# Side-chain changes in a minibinder against YaaA

The target was the S4 domain-containing protein YaaA from Bacillales.

Target sequence: MYYWQNFSKIEGSDKKRLGVKFLAETVKINSEFVTLGQLLQMIDVVSTGGMAKAYLSENTIYINGEQDNRRGKKLRNGDVILVPGVGKVKIEQGK

Starting binder sequence: SLDMILLEFLADVTIAVRKMKDKKLAKAVMIVATKLVMGMVKSPPAKKFVEDEYRFYMKSPEVKKVKVSKKDIEKVKKEIKKEMEEFVKEKSQ

The predicted pose of the binder on its target:
């Protein structure tokens, strides 16, 4: 019975080692912000902006604990996003 | 908030079940976790998020073809509830 407990207990530095899917835990951006629509493309949820619009019309997104599905919503350093089918994503601004 | 913590738990479960080799057990875990979280979240957007997570998981043809019995569900129910309660406790500190 290792399915959930093992992944749950290995949140630290070892999550990639157990094949926790993503990448989606931290997304580095080179700008002050990216939009929610851009984020969805960056994490390969959708391939195009038009697909991002469709995805957001059908699925609920949380940003910093509040529901927000706006494609143009600006996401900045430190923002935390919950994306159905992906998981938790944190924005980190690079150097 | 408790809603946000519960949604994070479900998101982690979704990731974990995709990596499990036992697909019947994985599906049972997802069904149980979804039901437990749905029963506890309060806000309409949180309920919708839970529905979206479940729908996204269940749309896969590989998942759809997996058959899960009531016995399979009962086997994991207590364990998943325990994991959820521990997750909430840790994140609430």
């Amino acid at each position: 019975m290792y399915y959930w407990q093992n992944f749950s207990k290995i949140e630290g530095s070892d999550k990639k080692r157990l094949g926790v899917k993503f990448l989606a835990e931290t997304v580095k951006i080179n700008s002050e912000f990216v939009t929610l629509g851009q984020l969805l493309q960056m994490i390969d949820v959708v391939s195009t902006g038009g697909m991002a619009k469709a995805y957001l019309s059908e699925n609920t997104i949380y940003i910093n604990g509040e529901q927000d599905n706006r494609r143009g919503k600006k996401l900045r350093n430190g923002d935390v996003i919950l994306v159905p089918g992906v998981g938790k994503v944190k924005i980190e601004q690079g150097k | 908030s408790l809603d946000m913590i519960l949604l994070e738990f479900l998101a982690d479960v979704t990731i974990a079940v995709r990596k499990m080799k036992d697909k019947k057990l994985a599906k049972a875990v997802m069904i149980v976790a979804t039901k437990l979280v749905m029963g506890m979240v309060k806000s309409p957007p949180a309920k919708k998020f839970v529905e979206d997570e479940y729908r996204f998981y269940m749309k896969s043809p590989e998942v759809k073809k997996v058959k899960v019995s009531k016995k399979d569900i009962e086997k994991v129910k207590k364990e998943i509830k325990k994991e959820m309660e521990e997750f909430v406790k840790e994140k609430s500190q």

Nothing was measured experimentally: all structures and effects on binding are computed predictions.

## E8Y+F49I

In the starting binder, the first parent, Glu8 touched target Leu82 and formed a salt bridge with Lys88, while binder Phe49 lay against target Thr60, Tyr62 and Leu82 to Pro84. Changing them to tyrosine and isoleucine was predicted to be strongly deleterious, and no reliable complex emerged. Losing the charge pair, the broad aromatic contact or both may explain this.

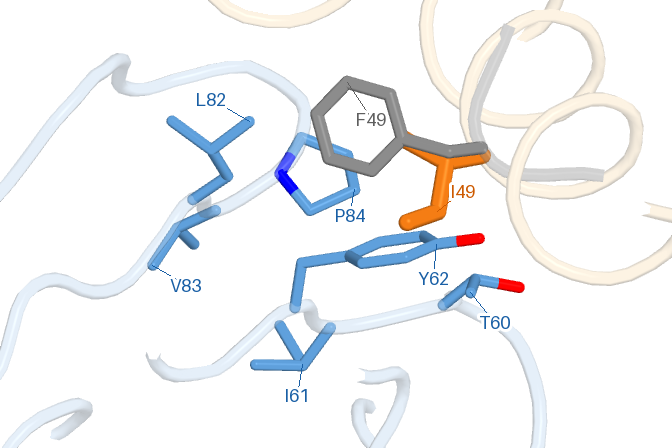
F49I overlaid on the parent's pose, with the old side chain gray, the new one orange and target residues, including Tyr62, Leu82 and Pro84, blue. Only one of the repeated predictions is pictured each time, with dashes for its possible hydrogen bonds; the description keeps to bonds found in a majority of the models.

## M20T+I80V

This variant shortened binder Met20, a loop residue touching target Tyr3, and Ile80, which met target Trp4 from helix 5. It ranked about level with the parent, which was retained. In a shifted pose, Thr20 grazed target Phe7, Val80 still met Trp4, and binder Glu79 reached Tyr3, perhaps compensating for the methionine.

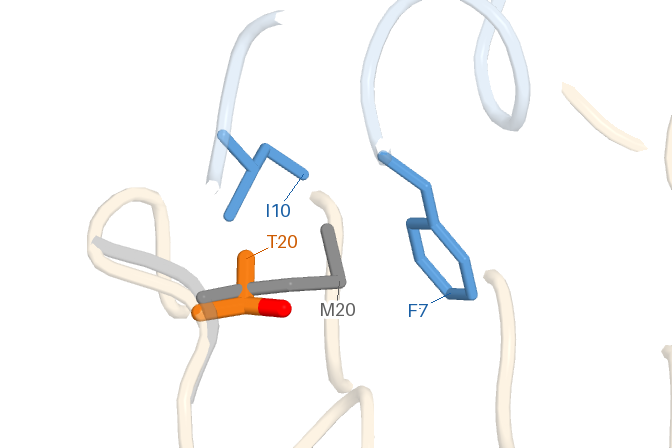
M20T near target Phe7 and Ile10, with the parent overlaid on the variant's pose.

## L7K+E8D

In binder helix 1, Leu7, which rested on target Tyr62, became lysine, and Glu8, the partner of target Lys88, became aspartate. Predicted affinity was much lower, and the binder could not be placed with confidence. Lysine may suit the aromatic contact poorly, and aspartate may be too short for the salt bridge.

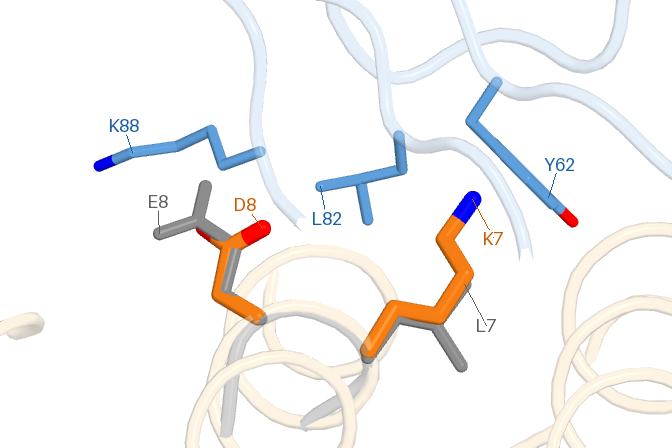
L7K+E8D overlaid on the parent's pose, beside target Tyr62, Leu82 and Lys88.

## L7Y+F9L

Binder Leu7, against target Tyr62, gained an aromatic ring, while binder Phe9, against target Trp4, lost one. The variant was far inferior by the score and had no dependable pose. Crowding at Tyr62 or reduced contact with Trp4 could have been responsible.

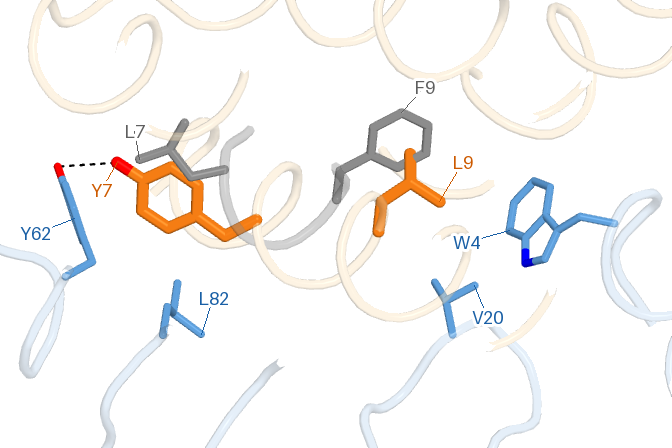
L7Y+F9L with target Trp4, Val20, Tyr62 and Leu82.

## P45F+R55L

In binder helix 3, Pro45 touched target Tyr62 and Gln67, and Arg55 hydrogen-bonded to target Asn59. With phenylalanine and leucine in their places, the design ranked far worse, and its placement was uncertain. A leucine side chain cannot make that hydrogen bond, although the bulk of Phe45 may also have mattered.

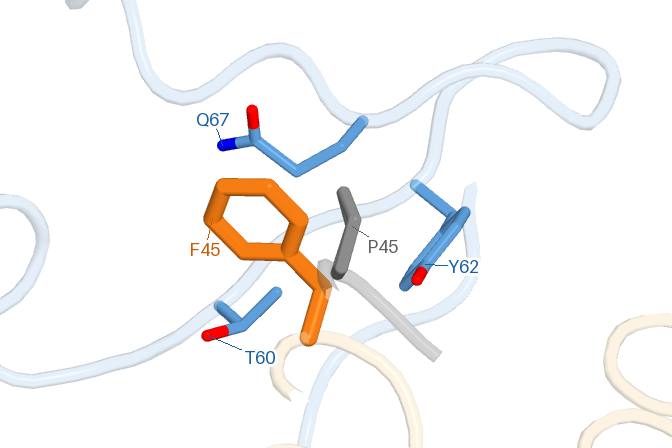
P45F beside target Thr60, Tyr62 and Gln67.

## T14F+I15M

Binder Thr14 had no persistent target contact, and its neighbour Ile15 only brushed target Val86 and Gly87. Changing them to phenylalanine and methionine gave much higher predicted affinity, and this variant became the parent.

Phe14 lay against target Gly85 and Val86, and Met15 reached Leu23 and Gly87. The pose shifted, bringing binder Met20 and Val29 onto target Phe7 and separating binder Glu53 from Pro84. Glycines leave the backbone accessible, so the new nonpolar side chains probably covered surface that the shorter, branched ones could not. Their individual contributions were not separated.

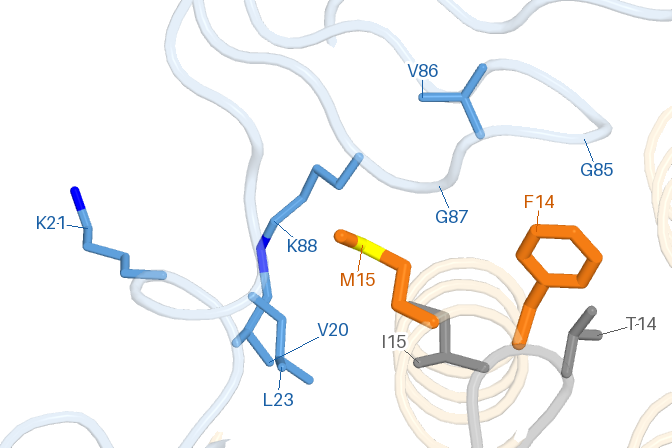
T14F+I15M with target Leu23 and Gly85 to Lys88.

## A46S+V76R

Binder Ala46, whose backbone hydrogen-bonded to target Tyr62, became serine, and Val76, which lacked a stable target contact, became arginine. The pair was predicted to be deleterious. Ser46 kept the bond and Arg76 found no lasting partner, so the contacts do not explain the decline.

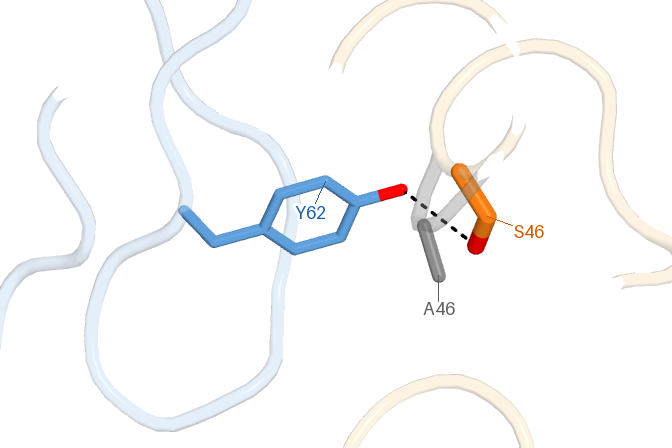
A46S beside target Tyr62.

## V13Y+A46V

Tyrosine replaced binder Val13, which had no consistent target contact in this parent, and valine replaced Ala46, the backbone partner of target Tyr62. The variant ranked far worse and yielded no trustworthy complex. Both changes added bulk, suggesting crowding at one or both sites.

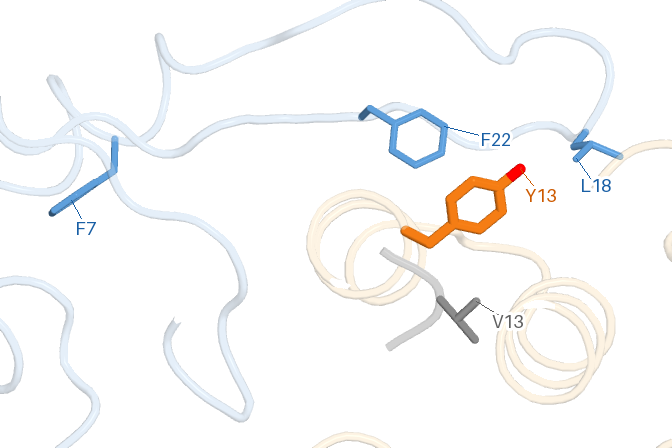
V13Y with target Phe7, Leu18 and Phe22.

## M15I+F87Y

Binder Met15, in contact with target Leu23 and Gly87, reverted to isoleucine, while binder Phe87, without a regular target partner, became tyrosine. Predicted affinity was lower. Ile15 lost Leu23 and only skimmed Val86 and Gly87, and Tyr87 remained unengaged. This points to the value of methionine's reach, though an effect of Tyr87 cannot be excluded.

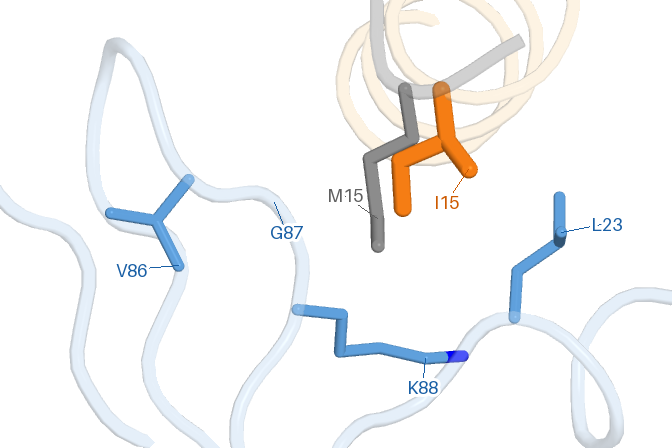
M15I with target Leu23, Val86, Gly87 and Lys88.

## F56R+E79D

Binder Phe56 sat among target Tyr55, Asn59, Pro84 and Gly85, whereas binder Glu79 made no sustained contact. Arginine and aspartate at these positions were predicted to be highly deleterious, leaving the pose unresolved. The likelier cause was the exchange of a well-surrounded ring for a flexible, charged side chain.

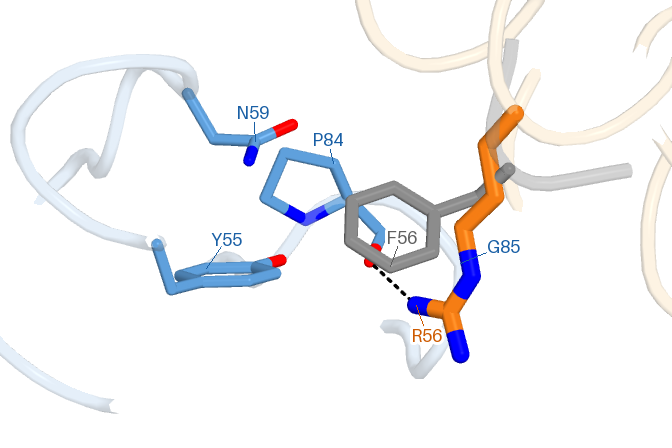
F56R among target Tyr55, Asn59, Pro84 and Gly85.

## M4A+P45K

Binder Met4, touching target Tyr62 and Gly65, was trimmed to alanine, and Pro45, against target Gln67, became lysine. The variant was superior by the score, and both changes were carried forward. Ala4 retained the Gly65 contact, Lys45 added a hydrogen bond to Gln67, and binder Glu8 moved its packing from target Leu82 to Lys88. The new bond plausibly helped, but its effect was not isolated from the trimming.

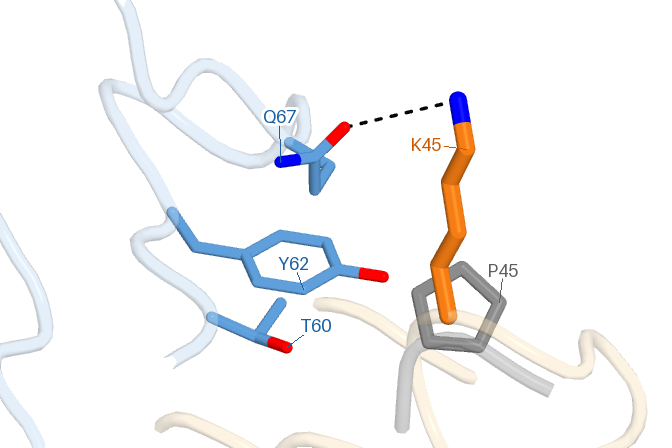
P45K beside target Thr60, Tyr62 and Gln67.

## L7Y+A46V

Binder Leu7 and Ala46 both engaged target Tyr62, through packing and a backbone hydrogen bond respectively. Enlarging them to tyrosine and valine lowered predicted affinity sharply, with no credible docking. Each change had now fared badly in two combinations, consistent with limited room around Tyr62, although neither was tested alone.

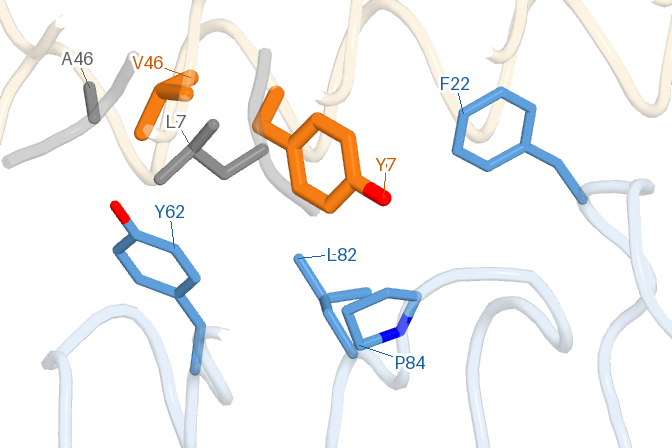
L7Y+A46V with target Phe22, Tyr62, Leu82 and Pro84.

## F9L+E83V

Binder Phe9, on target Trp4, became leucine, and Glu83, on target Tyr3 and Trp4, became valine. The combination was predicted to be neutral and was not adopted. Leu9 still met Trp4, Val83 touched Tyr3 and Asn6, binder Leu25 reached target Ile10, and binder Lys91 no longer lay near the like-charged target Lys88. The apparent tolerance of Leu9 suggests that L7Y drove the earlier L7Y+F9L result, albeit in a different parent.

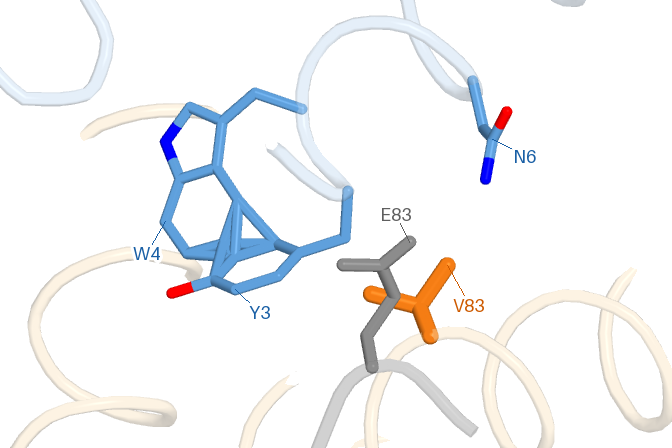
E83V with target Tyr3, Trp4 and Asn6.

## L25Y+E53M

Leu25 in binder helix 2 touched target Phe7, and Glu53 in helix 3 hydrogen-bonded to the backbone of target Gly85. With tyrosine and methionine substituted, the variant ranked better and became the parent. Tyr25 had no settled target contact, while Met53 gave up the hydrogen bond and lay against Pro84. Covering the proline ring with a nonpolar chain may have been worth more than holding a charge there, though Tyr25 could have acted indirectly.

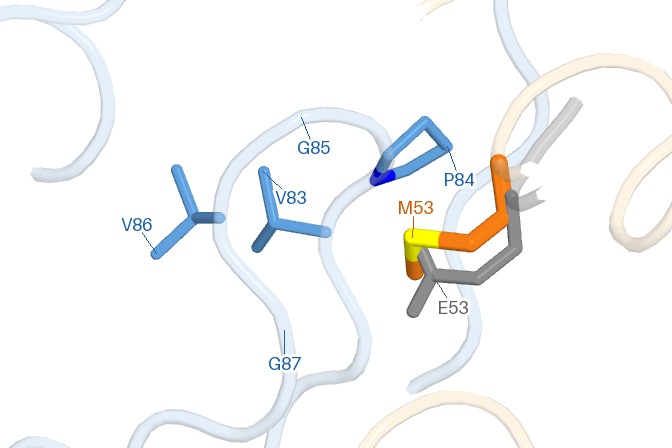
E53M beside target Val83 to Gly87.

## L7N+F14A

Asparagine replaced binder Leu7 at target Tyr62, and alanine replaced Phe14 over target Gly85 and Val86. The result was far inferior by the score. Asn7 made only glancing contact with Tyr62 and Leu82, Ala14 held no contact, and binder Arg18 lost its hydrogen bond to the Gly85 backbone. Stripping nonpolar surface from two sites probably loosened helix 1 from the target.

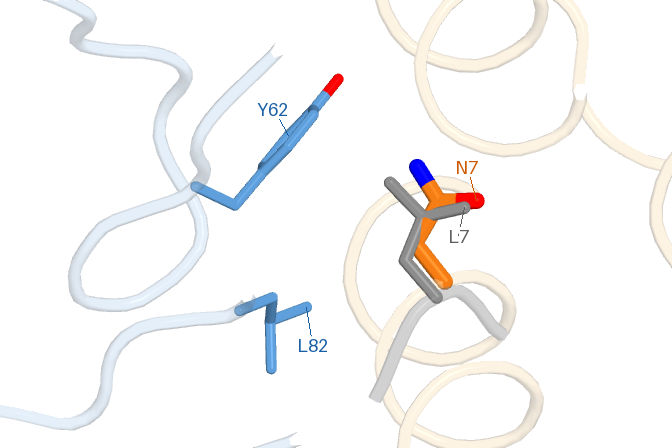
L7N beside target Tyr62 and Leu82.

## R55S+K75M

Binder Arg55, hydrogen-bonded to target Asn59, became serine, and Lys75, with no stable target partner, became methionine. Predicted affinity fell. Neither new residue engaged the target consistently, so the lost bond is the simplest explanation, in keeping with the earlier variant containing R55L.

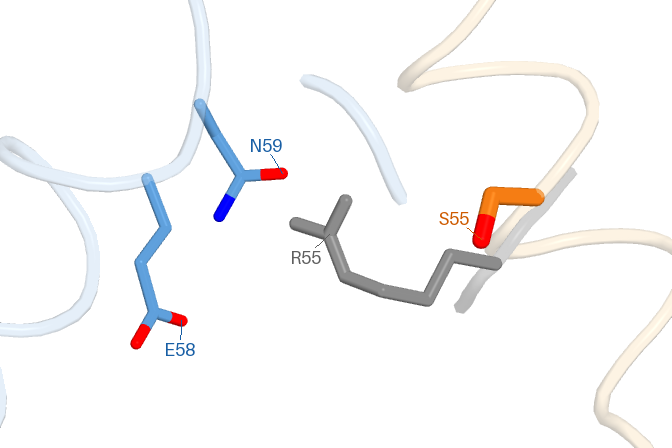
R55S with target Glu58 and Asn59.

## F56V+E79N

Valine replaced binder Phe56, which contacted target Tyr55, Asn59, Pro84 and Gly85, and asparagine replaced Glu79, which grazed target Gln5. This variant ranked worse. Val56 kept only Gly85, and a shift in pose brought binder Ala16 and Met20 onto target Phe22 and Leu18. Together with the arginine variant, this suggests that position 56 needs size as well as nonpolar character.

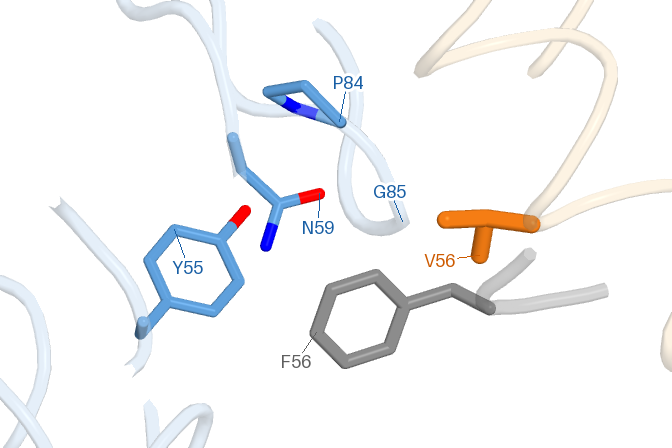
F56V among target Tyr55, Asn59, Pro84 and Gly85.

## V29F+D52V

Binder Val29 lightly touched target Trp4, while Asp52 lay against target Asn59 and Pro84 and hydrogen-bonded to both the backbone and side chain of Thr60. Changing them to phenylalanine and valine was predicted to be severely deleterious. In the shifted pose, Phe29 brushed target Leu18 and Val52 retained only Pro84. Binder Ala46 lost its bond to Tyr62, and Met15 lost target Ala24 and Lys88. The aspartate probably held helix 3 in register, although the larger Phe29 might also have displaced the binder.

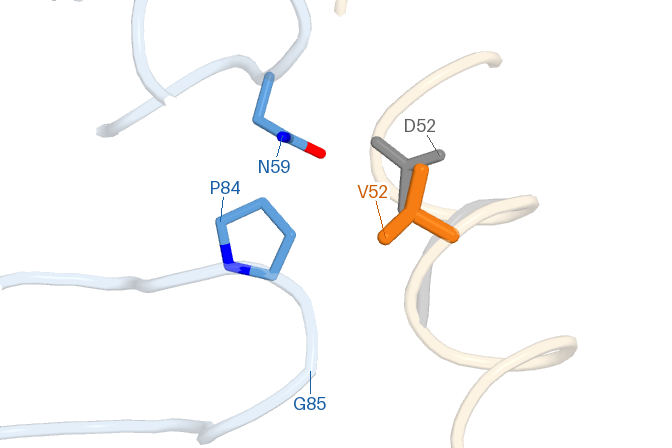
D52V near target Asn59, Pro84 and Gly85, with the parent overlaid on the variant's pose.

## A11E+E83M

Binder Ala11, against target Gly87, became glutamate, and Glu83, which now touched target Trp4 and formed a salt bridge with Arg17, became methionine. Predicted affinity was far lower, and no convincing complex formed. Because valine had been tolerated at position 83 in an earlier parent, a larger, charged residue against Gly87 is the stronger suspect, but the lost salt bridge may have contributed.

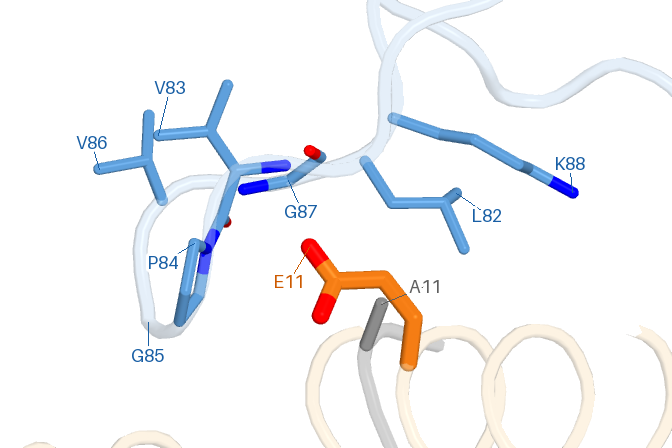
A11E beside target Leu82 to Lys88.

## The final design and the preferences of YaaA

The best design carried M4A+T14F+I15M+L25Y+P45K+E53M. It ranked far better than the start and had a confidently predicted interface.

Final binder sequence: SLDAILLEFLADVFMAVRKMKDKKYAKAVMIVATKLVMGMVKSPKAKKFVEDMYRFYMKSPEVKKVKVSKKDIEKVKKEIKKEMEEFVKEKSQ

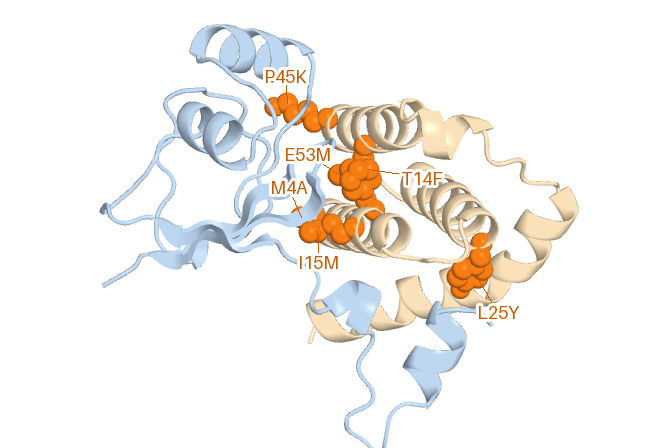
The final complex, with the target pale blue, the binder pale orange and side chains that differ from the start as orange spheres.

Since all changes came in pairs, preferences at single positions remain inferences. The predictions favored nonpolar coverage of target Leu82 to Gly87 by binder helices 1 and 3. On helix 1, this meant a small Ala11 against Gly87, an aromatic Phe14 over Gly85 and Val86, and a long Met15 extending to Leu23. On helix 3, it meant the rings of Phe49 and Phe56 and the flexible Met53 around Pro84.

Around this core, the favored designs kept polar side chains matched to target partners: Asp52 with Thr60, Arg55 with Asn59, Lys45 with Gln67, Glu8 with Lys88, and Arg18 with the Gly85 backbone. Target Tyr62 was best served by binder Leu7 and a small Ala46, whereas binder positions 9, 20 and 80, facing the target's N-terminal residues, appeared more permissive.

The predictions disfavored variants with polar or aromatic replacements for binder Leu7, added bulk at 46, charge at 11 or 56, smaller side chains at 14, 49 or 56, or loss of the hydrogen bonds made by Asp52 and Arg55.